User: The target is UPF0473 protein LMHCC_1068 from Listeria monocytogenes serotype 4a.

Target sequence: MAEEHNHNHEEENIIWITNEEGKEEAYEILFDFDSKDFDKSYVLYFPAGKGEDEEIEILASSYIQDEEGKQGQLKPVETDEEWDMIEEILATFLADEDEE

Starting antibody Fv, with VH and VL each numbered sequentially: VH: QVQLVQSGAEVKKPGASVKVSCKGSGYKLTASIMHWVRQAPGQRLEWIGEIRPIRNKAYYNQKFKGRVTLTVDISASTAYMELSSLRSEDTAVYYCARAQLLEGKLWAMDVWGQGTLVTVSS VL: DVVMTQSPLSLPVTPGEPASISCRSSQSLDDSDDNSYLNWYLQKPGQSPQLLIYGGSNRFSGVPDRFSGSGSGTDFTLKISRVEAEDVGVYYCMQDLPGSSTFGQGTKVEIK

Computed backbone of the complex, before any changes:
């Protein structure tokens, strides 16, 4: 069940991140995934509202699912090995989209 | 189609810096790796470094560490290589090359820029 | 630092004859999943380099069947079964371990 870990996603496709000035900025989730190898979850996202003619800056963060199974606090990706995995998964994801 | 178009030839004096641009089209820079390679006249290809945009991290050949900086401007689809404290030995053609993930989870430089000649002379 | 050594450095060939180029690395280029981080490039006269072989043995899209790569660990070979005039140029092996890359010296293939 989506609520097995006790809190609803806000908008399912949007996350809010507080910047250094204290303002919340909206980001759209591109996708997320779990890794048993690193015992973490990862989310890839980009700034909401970007224009179509501009290449979108994609960001990635890690998190630990809380006891409710929901996304915990986002943390920086720590290791080159984690980045190697993320880059491979992103490249694969984007290649599949181009085939549509 | 995927293309990399580099900035034009440069003539520099020793001690100056040069910044070469590499504009990509037909693919997403964030899902790739950008390499920089040079070739002095009559010599082998020499790897300078690579930048991984989503990781926001560059890796350098130790020979150039401290003199080279690799950057990417994602919104402009452009990579940059800046080389400082130029010497006559830095006279070379400088190439950018993007690496794509190919079958078997292997990256390879499948698209190369046309090259930028940098000449360092007094 | 990984050292890449090619032989021969110069390879004159008669059209229609085979060519073989050796590449040796100072350390294994294989990972735990048996991938080989070894690519082959050709630089034709006056051109940018182009990819021929990746992962030791995988022919890149559009590369003719006369090109083949083999090897693992520290020893790799590029073969051209029947050299054509358009195959002249300098052939480079390159190790591409994550975060580090090194080219061999190059092998100049030319028609004699």
């Amino acid at each position: 069940m989506a609520e097995e870990h006790n809190h609803n996603h806000e908008e399912e496709n949007i996350i809010w991140i507080t910047n250094e000035e204290g303002k919340e900025e909206a980001y759209e989730i591109l996708f997320d995934f779990d890794s048993k190898d690193f015992d973490k979850s990862y989310v890839l996202y980009f700034p909401a509202g970007k224009g179509e003619d501009e290449e979108i800056e994609i960001l990635a963060s890690s998190y630990i699912q809380d006891e409710e199974g929901k996304q915990g606090q986002l943390k920086p990706v720590e290791t080159d090995e984690e980045w190697d995995m993320i880059e491979e998964i992103l490249a694969t994801f984007l290649a599949d989209e181009d085939e549509e | 189609q995927v293309q990399l178009v580099q900035s034009g030839a440069e003539v520099k004096k020793p001690g100056a810096s040069v910044k070469v641009s590499c504009k990509g089209s037909g693919y997403k820079l964030t899902a790739s790796i950008m390499h920089w390679v040079r070739q002095a006249p009559g010599q082998r290809l020499e790897w300078i470094g690579e930048i991984r945009p989503i990781r926001n991290k560059a890796y350098y050949n130790q020979k150039f560490k401290g003199r080279v900086t690799l950057t990417v401007d994602i919104s402009a689809s452009t990579a940059y290589m800046e080389l400082s404290s130029l010497r006559s030995e830095d006279t070379a053609v400088y190439y950018c090359a993007r690496a794509q993930l190919l079958e078997g989870k292997l990256w390879a430089m499948d698209v190369w820029g046309q090259g930028t000649l940098v000449t360092v002379s007094s | 630092d990984v050292v890449m050594t090619q032989s021969p450095l110069s390879l004159p060939v008669t059209p229609g004859e085979p060519a073989s180029i050796s590449c040796r690395s100072s350390q294994s280029l294989d990972d735990s999943d048996d991938n080989s981080y070894l690519n082959w490039y050709l630089q034709k006269p006056g051109q940018s380099p182009q990819l021929l072989i990746y992962g030791g043995s995988n022919r890149f899209s559009g590369v003719p069947d006369r090109f083949s790569g083999s090897g693992s660990g520290t020893d790799f070979t590029l073969k051209i079964s029947r050299v054509e005039a358009e195959d002249v140029g300098v052939y480079y092996c390159m190790q591409d371990l994550p975060g580090s890359s090194t080219f061999g010296q190059g092998t100049k293939v030319e028609i004699k």

All structures and outcomes here are computed predictions, not measurements, and real binding may differ.

What happens with VH Leu29Arg, Arg52Thr and Trp107Tyr?

Reply: Predicted binding is far weaker, so the start remains the incumbent. Originally, the backbone of VH Leu29 in CDR-H1 hydrogen-bonds to target Glu55, VH Arg52 in CDR-H2 forms salt bridges with target Asp84 and Glu87, and VH Trp107 in CDR-H3 rests against that same Glu87. The candidate cannot be placed reliably, so its new contacts are unknown.

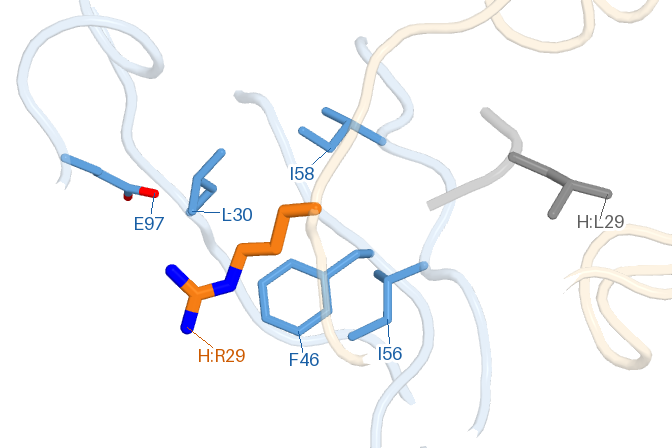
VH Leu29Arg is overlaid near target Ile56 and Ile58, with the old side chain gray, the new one orange and target residues blue. In every panel, a dashed line is a polar contact in that particular model; only those that persist from model to model count as bonds in the text.

User: What about VH Lys28Leu with Lys105Asn?

Reply: The pair is predicted to be tolerated, without displacing the incumbent. VH position 28 trades target Leu94 for the similarly hydrophobic Ile56 and Ile58, while VH Asn105 only grazes target Glu88, where the lysine packs.

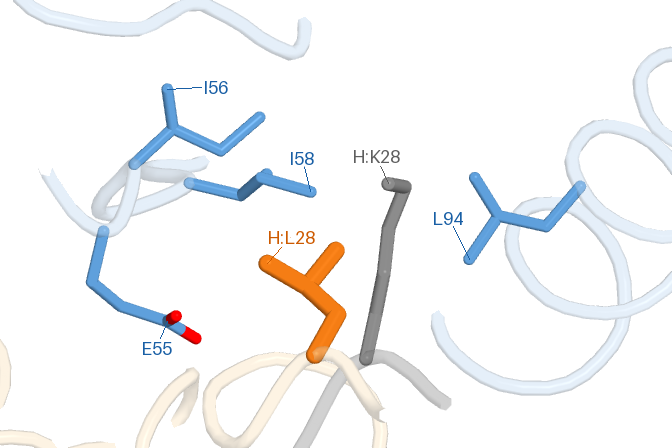
VH Lys28Leu is shown with target Glu55, Ile56, Ile58 and Leu94.

User: And VH Lys28Val, Thr30Arg and Arg55His?

Reply: This candidate is predicted to be severely damaging. In the incumbent, VH Arg55 in CDR-H2 pairs with target Asp80, Asp84 and Glu87 and lies against Trp83 on the same helix. The candidate docks differently, with VH His55 beside target Leu94 to Asp96 and VH Arg30 paired with target Glu28. Losing a charged anchor may explain the shift, though no mutation is isolated.

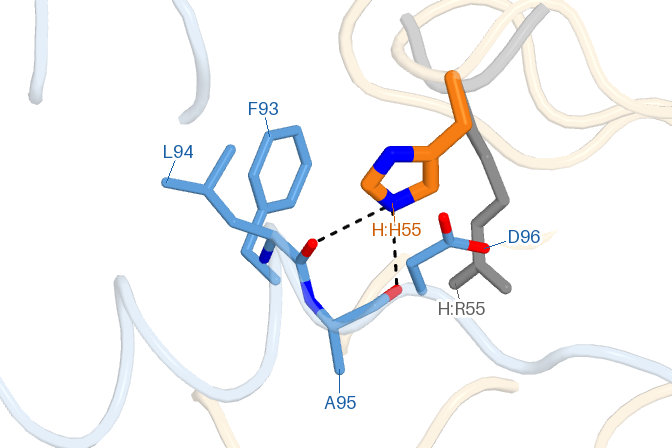
VH Arg55His is overlaid near target Leu94, Ala95 and Asp96.

User: How does VH Gly104Met fare?

Reply: Predicted binding is slightly weaker, so glycine stays. This CDR-H3 position goes from no stable contact to brushing target Glu88. Meanwhile VH Lys105 loses its packing there, and VH Thr30 and Ser77 lose hydrogen bonds to target Glu55, which may outweigh new packing elsewhere.

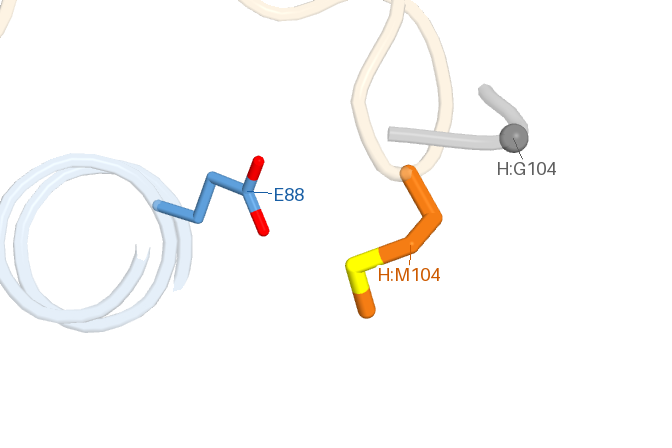
VH Gly104Met appears beside target Glu88.

User: What do VH Lys28Thr, Leu29Phe and Ile54Leu do together?

Reply: They leave predicted binding about level and are not kept. VH Thr28 preserves the contact with target Leu94, and VH Leu54 adds target Leu59, but VH Phe29 lacks the earlier backbone hydrogen bond to target Glu55.

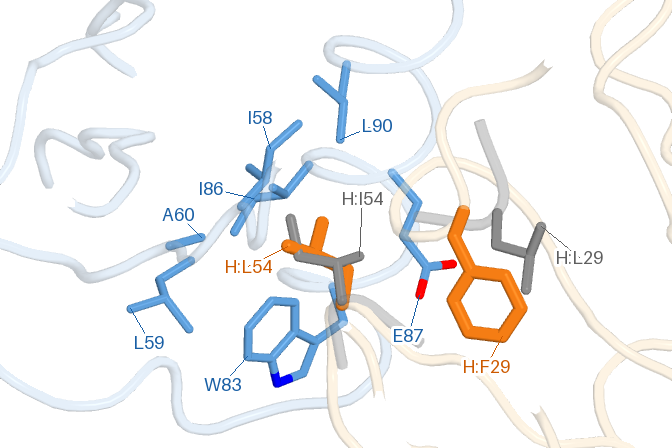
VH Ile54Leu and Leu29Phe are shown with target Ile58, Leu59, Trp83 and Glu87.

User: And VH Ile54Leu alone?

Reply: It is predicted to be slightly advantageous, and this candidate becomes the incumbent. The CDR-H2 leucine keeps isoleucine's contacts with target Ile58, Trp83 and Glu87 and also reaches target Leu59 and Leu90. Branching farther from the backbone may fit this largely hydrophobic patch better, even though VH Leu29 and Thr30 lose their backbone bonds to target Glu55.

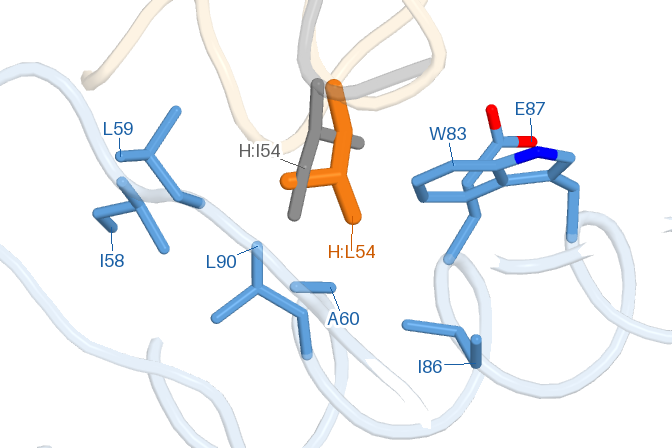
VH Ile54Leu is shown among target Ile58, Leu59, Trp83, Glu87 and Leu90.

User: What follows from adding VH Arg55Ile and Tyr59Asn?

Reply: Much weaker binding is predicted. The mutations remove the arginine facing the acidic helix and the CDR-H2 tyrosine that hydrogen-bonds to target Asp80. Isoleucine cannot form salt bridges, a plausible cost, but no dependable arrangement of the complex emerges.

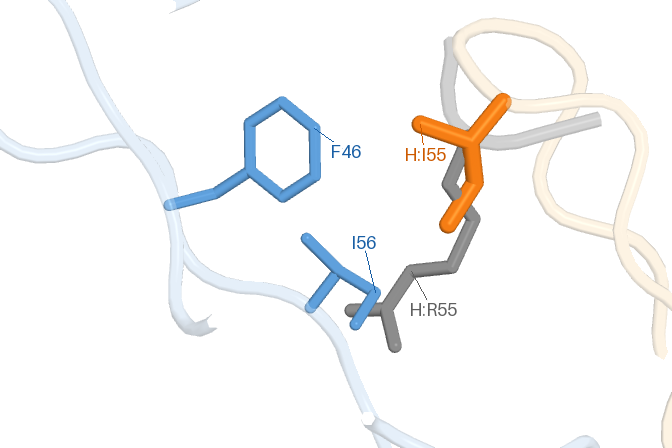
VH Arg55Ile is overlaid near target Phe46 and Ile56.

User: How about VH Arg55Lys with Lys105Asn?

Reply: These too are predicted to be highly damaging. The docking is too uncertain to show what replaces the salt bridges of VH Arg55 or the packing of VH Lys105. Lysine keeps the charge at VH 55, so arginine's broad, flat guanidinium group may matter for reaching several carboxylates, although the second mutation clouds that inference.

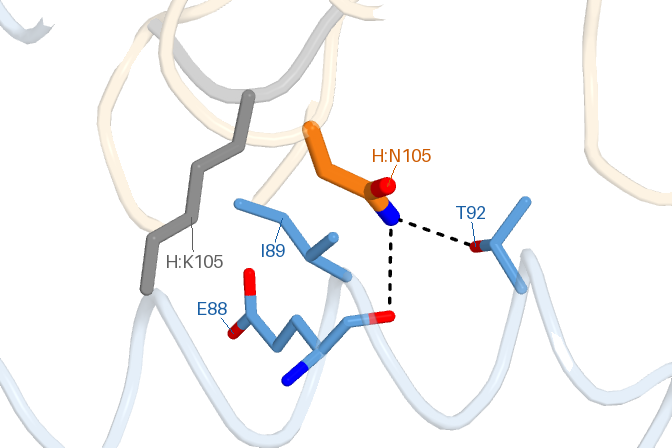
VH Lys105Asn is overlaid near target Glu88, Ile89 and Thr92.

User: What about VH Tyr27Gly and Ala31Ile?

Reply: Predicted binding is weaker. In CDR-H1, VH Ile31 adds target Leu94 to alanine's contact with target Leu90, while VH Lys28 loses its hold on that Leu94. VH Gly27 skims target Glu55, whereas the tyrosine has no lasting contact. Glycine may loosen the loop, or isoleucine may crowd it.

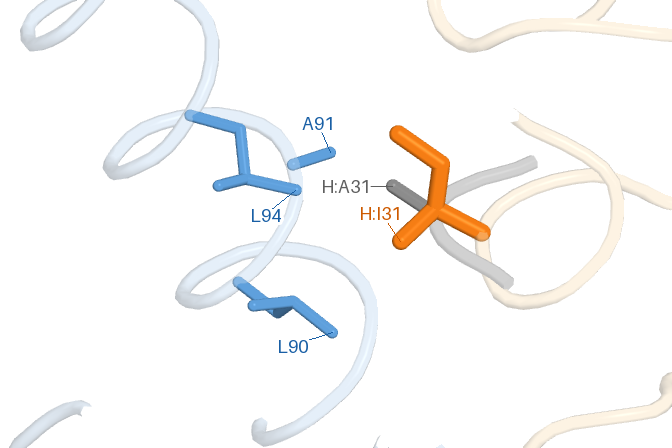
VH Ala31Ile appears with target Leu90, Ala91 and Leu94.

User: What does VH Arg52His do?

Reply: It is predicted to be damaging. Histidine still touches target Glu87 and hydrogen-bonds to it, but the salt bridges to target Asp84 and Glu87 disappear. A shorter, mostly neutral side chain probably complements this acidic surface less well.

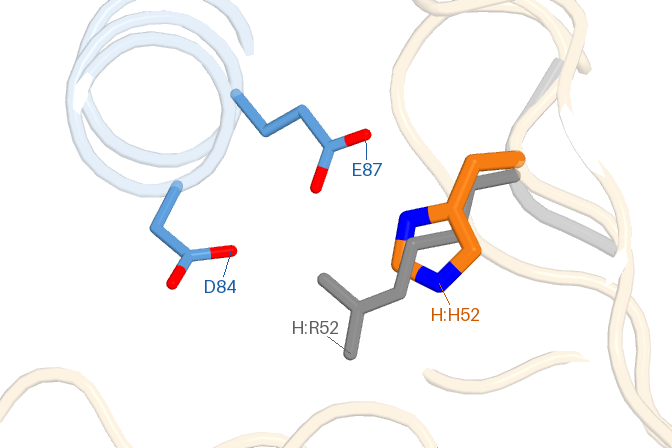
VH Arg52His is shown with target Asp84 and Glu87.

User: And VH Lys28Thr with Lys105Gly?

Reply: The predicted effect is neutral, so the incumbent stands. VH Thr28 still meets target Leu94, VH Gly105 retains little contact with target Glu88, and VH Tyr59 loses its bond to target Asp80. Neither lysine forms a salt bridge in the incumbent, which may be why their charges are dispensable.

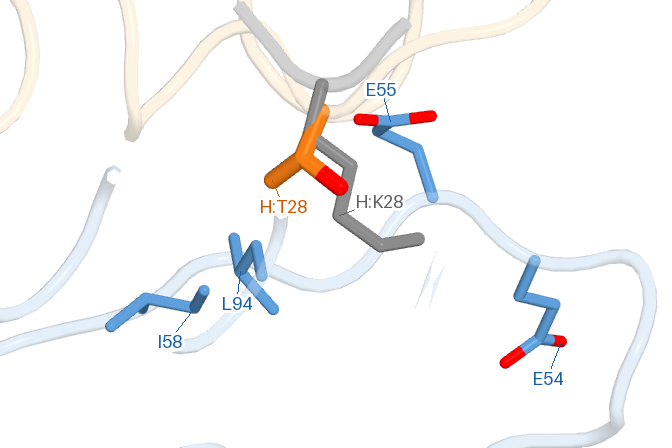
VH Lys28Thr appears with target Glu55, Ile58 and Leu94.

User: How do VH Arg52His, Tyr59Asn and Leu101Trp fare?

Reply: Together they make predicted binding far weaker. VH His52 again gives up the salt bridges, and VH Asn59 does not reach target Asp80. In CDR-H3, VH Trp101 keeps leucine's contacts with target Glu88 and Ala91 and adds a hydrogen bond to target Thr92. The drop exceeds that of VH Arg52His alone, suggesting a further cost from one or both other mutations.

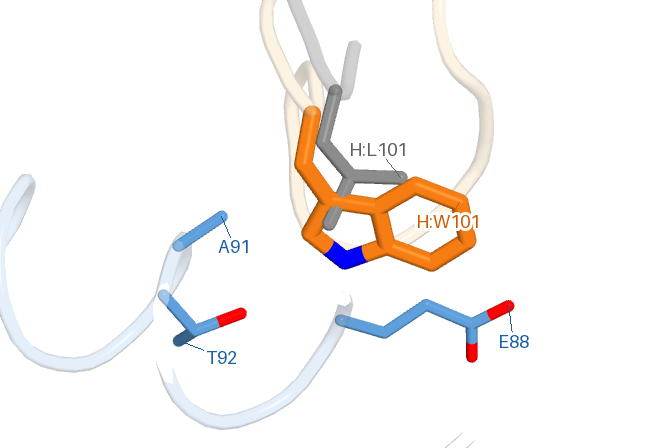
VH Leu101Trp is shown with target Glu88, Ala91 and Thr92.

User: What about VH Tyr59Arg with Lys105Asn?

Reply: The combination is predicted to be strongly damaging. VH Asn105 still lies against target Glu88, but VH Arg59 finds no stable partner in place of tyrosine's bond to target Asp80. VH Arg52 also loses target Asp84, and VH Leu54 loses target Leu59. Another positive charge might disturb the already basic CDR-H2, though that mutation is not tested alone.

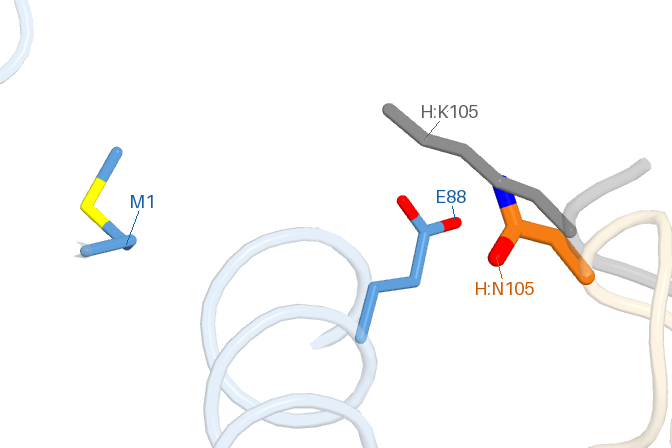
VH Lys105Asn appears with target Met1 and Glu88.

User: And VH Leu101Val?

Reply: Valine is predicted to be tolerated, but is not carried forward. Its packing shifts from target Glu88 and Ala91 to Ala91 and Thr92. VH Trp107 picks up target Glu88 and Ala91, perhaps compensating for the smaller side chain.

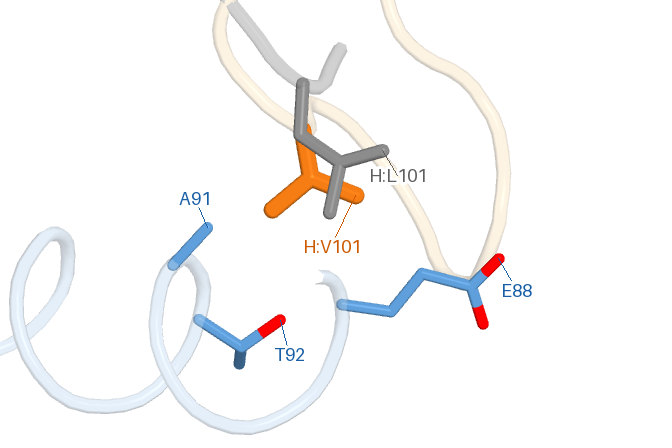
VH Leu101Val is shown with target Glu88, Ala91 and Thr92.

User: What happens with VH Lys28Thr, VH Gly104Pro and VL Asp30Val?

Reply: Predicted binding is slightly stronger, and all three join the incumbent. VH Thr28 keeps target Leu94, VH Pro104 now lightly touches target Glu88, and VH Lys105 exchanges packing on that glutamate for a backbone hydrogen bond. VL position 30, in CDR-L1, has no persistent contact before or after. Proline may stiffen CDR-H3, or removing aspartate may ease repulsion from the acidic target, but the contributions cannot be separated.

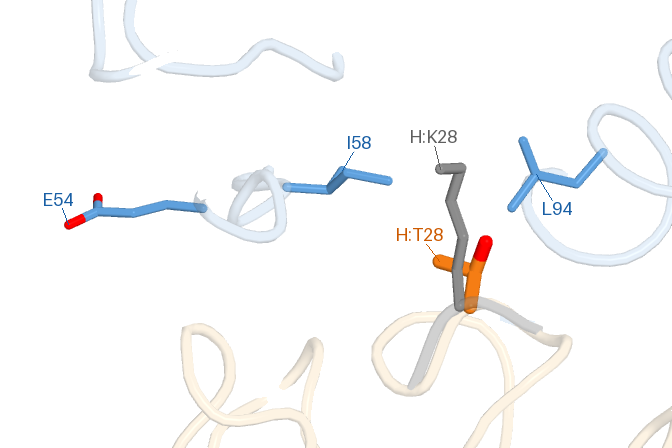
VH Lys28Thr appears with target Glu54, Ile58 and Leu94.

User: How about VH Leu29Phe with Thr30Gln?

Reply: This pair is predicted to be advantageous, giving a new incumbent. Where VH Thr30 simply rests against target Ile58, glutamine contacts target Glu57 and Ile58 and hydrogen-bonds to the latter's backbone. Its longer reach and amide seem suited to this loop. VH position 29 has no stable contact either way, yet phenylalanine could shape CDR-H1, so the gain belongs to the pair.

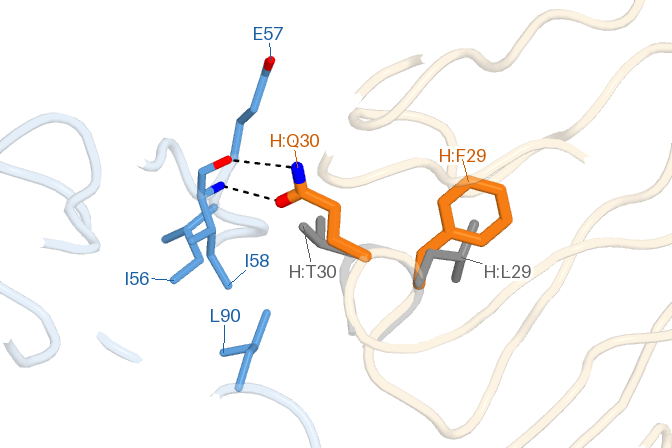
VH Thr30Gln and Leu29Phe are shown with target Ile56, Glu57, Ile58 and Leu90.

User: And VL Ser100Thr?

Reply: Predicted binding is essentially unchanged, so serine stays. Neither residue at this CDR-L3 position engages the target consistently, and a new backbone bond from VH Ala76 to target Glu55 brings no evident benefit.

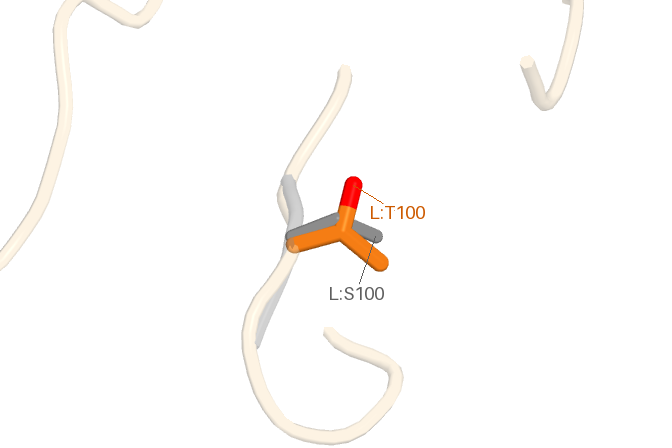
VL Ser100Thr is shown with no target residue close enough to draw.

User: Which design is best overall?

Reply: The best carries VH Lys28Thr, Leu29Phe, Thr30Gln, Ile54Leu and Gly104Pro, plus VL Asp30Val. Its predicted binding is far stronger than the start's, and its interface is modelled with confidence.

Its sequence is: VH: QVQLVQSGAEVKKPGASVKVSCKGSGYTFQASIMHWVRQAPGQRLEWIGEIRPLRNKAYYNQKFKGRVTLTVDISASTAYMELSSLRSEDTAVYYCARAQLLEPKLWAMDVWGQGTLVTVSS VL: DVVMTQSPLSLPVTPGEPASISCRSSQSLVDSDDNSYLNWYLQKPGQSPQLLIYGGSNRFSGVPDRFSGSGSGTDFTLKISRVEAEDVGVYYCMQDLPGSSTFGQGTKVEIK

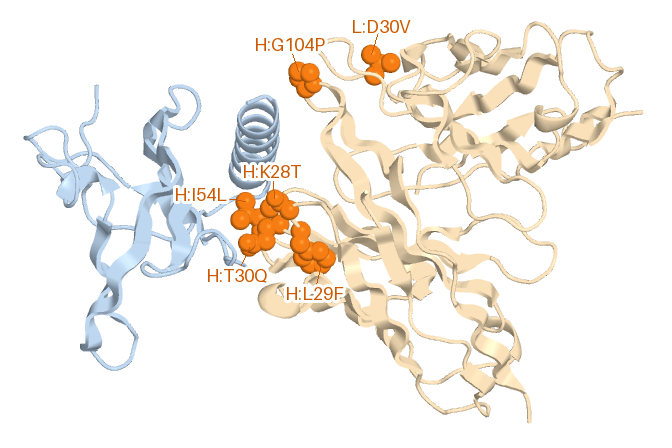
The whole complex shows the target in pale blue and the binder in pale orange, with side chains that differ from the start as orange spheres.

User: What does this target want from a binder?

Reply: The predictions favor a basic CDR-H2 facing target Asp80, Asp84 and Glu87, with arginines at VH 52 and 55, supported by VH Lys57 and Tyr59. Beside them, they favor leucine at VH 54 against target Ile58, Trp83 and Leu90. In CDR-H1, they prefer VH Gln30 bonding to the target loop's backbone, together with VH Phe29, while VH Thr28 and Ala31 cover target Leu90 and Leu94. VH Trp107 and an aliphatic residue at VH 101 pack along the target helix.

VH 28 and 105 appear more permissive, and VL makes no steady contact. The predictions argue against histidine at VH 52, against VH Gly27 paired with Ile31, and against the combinations that replace VH Arg52, Arg55 or Tyr59, even when the replacement is positively charged.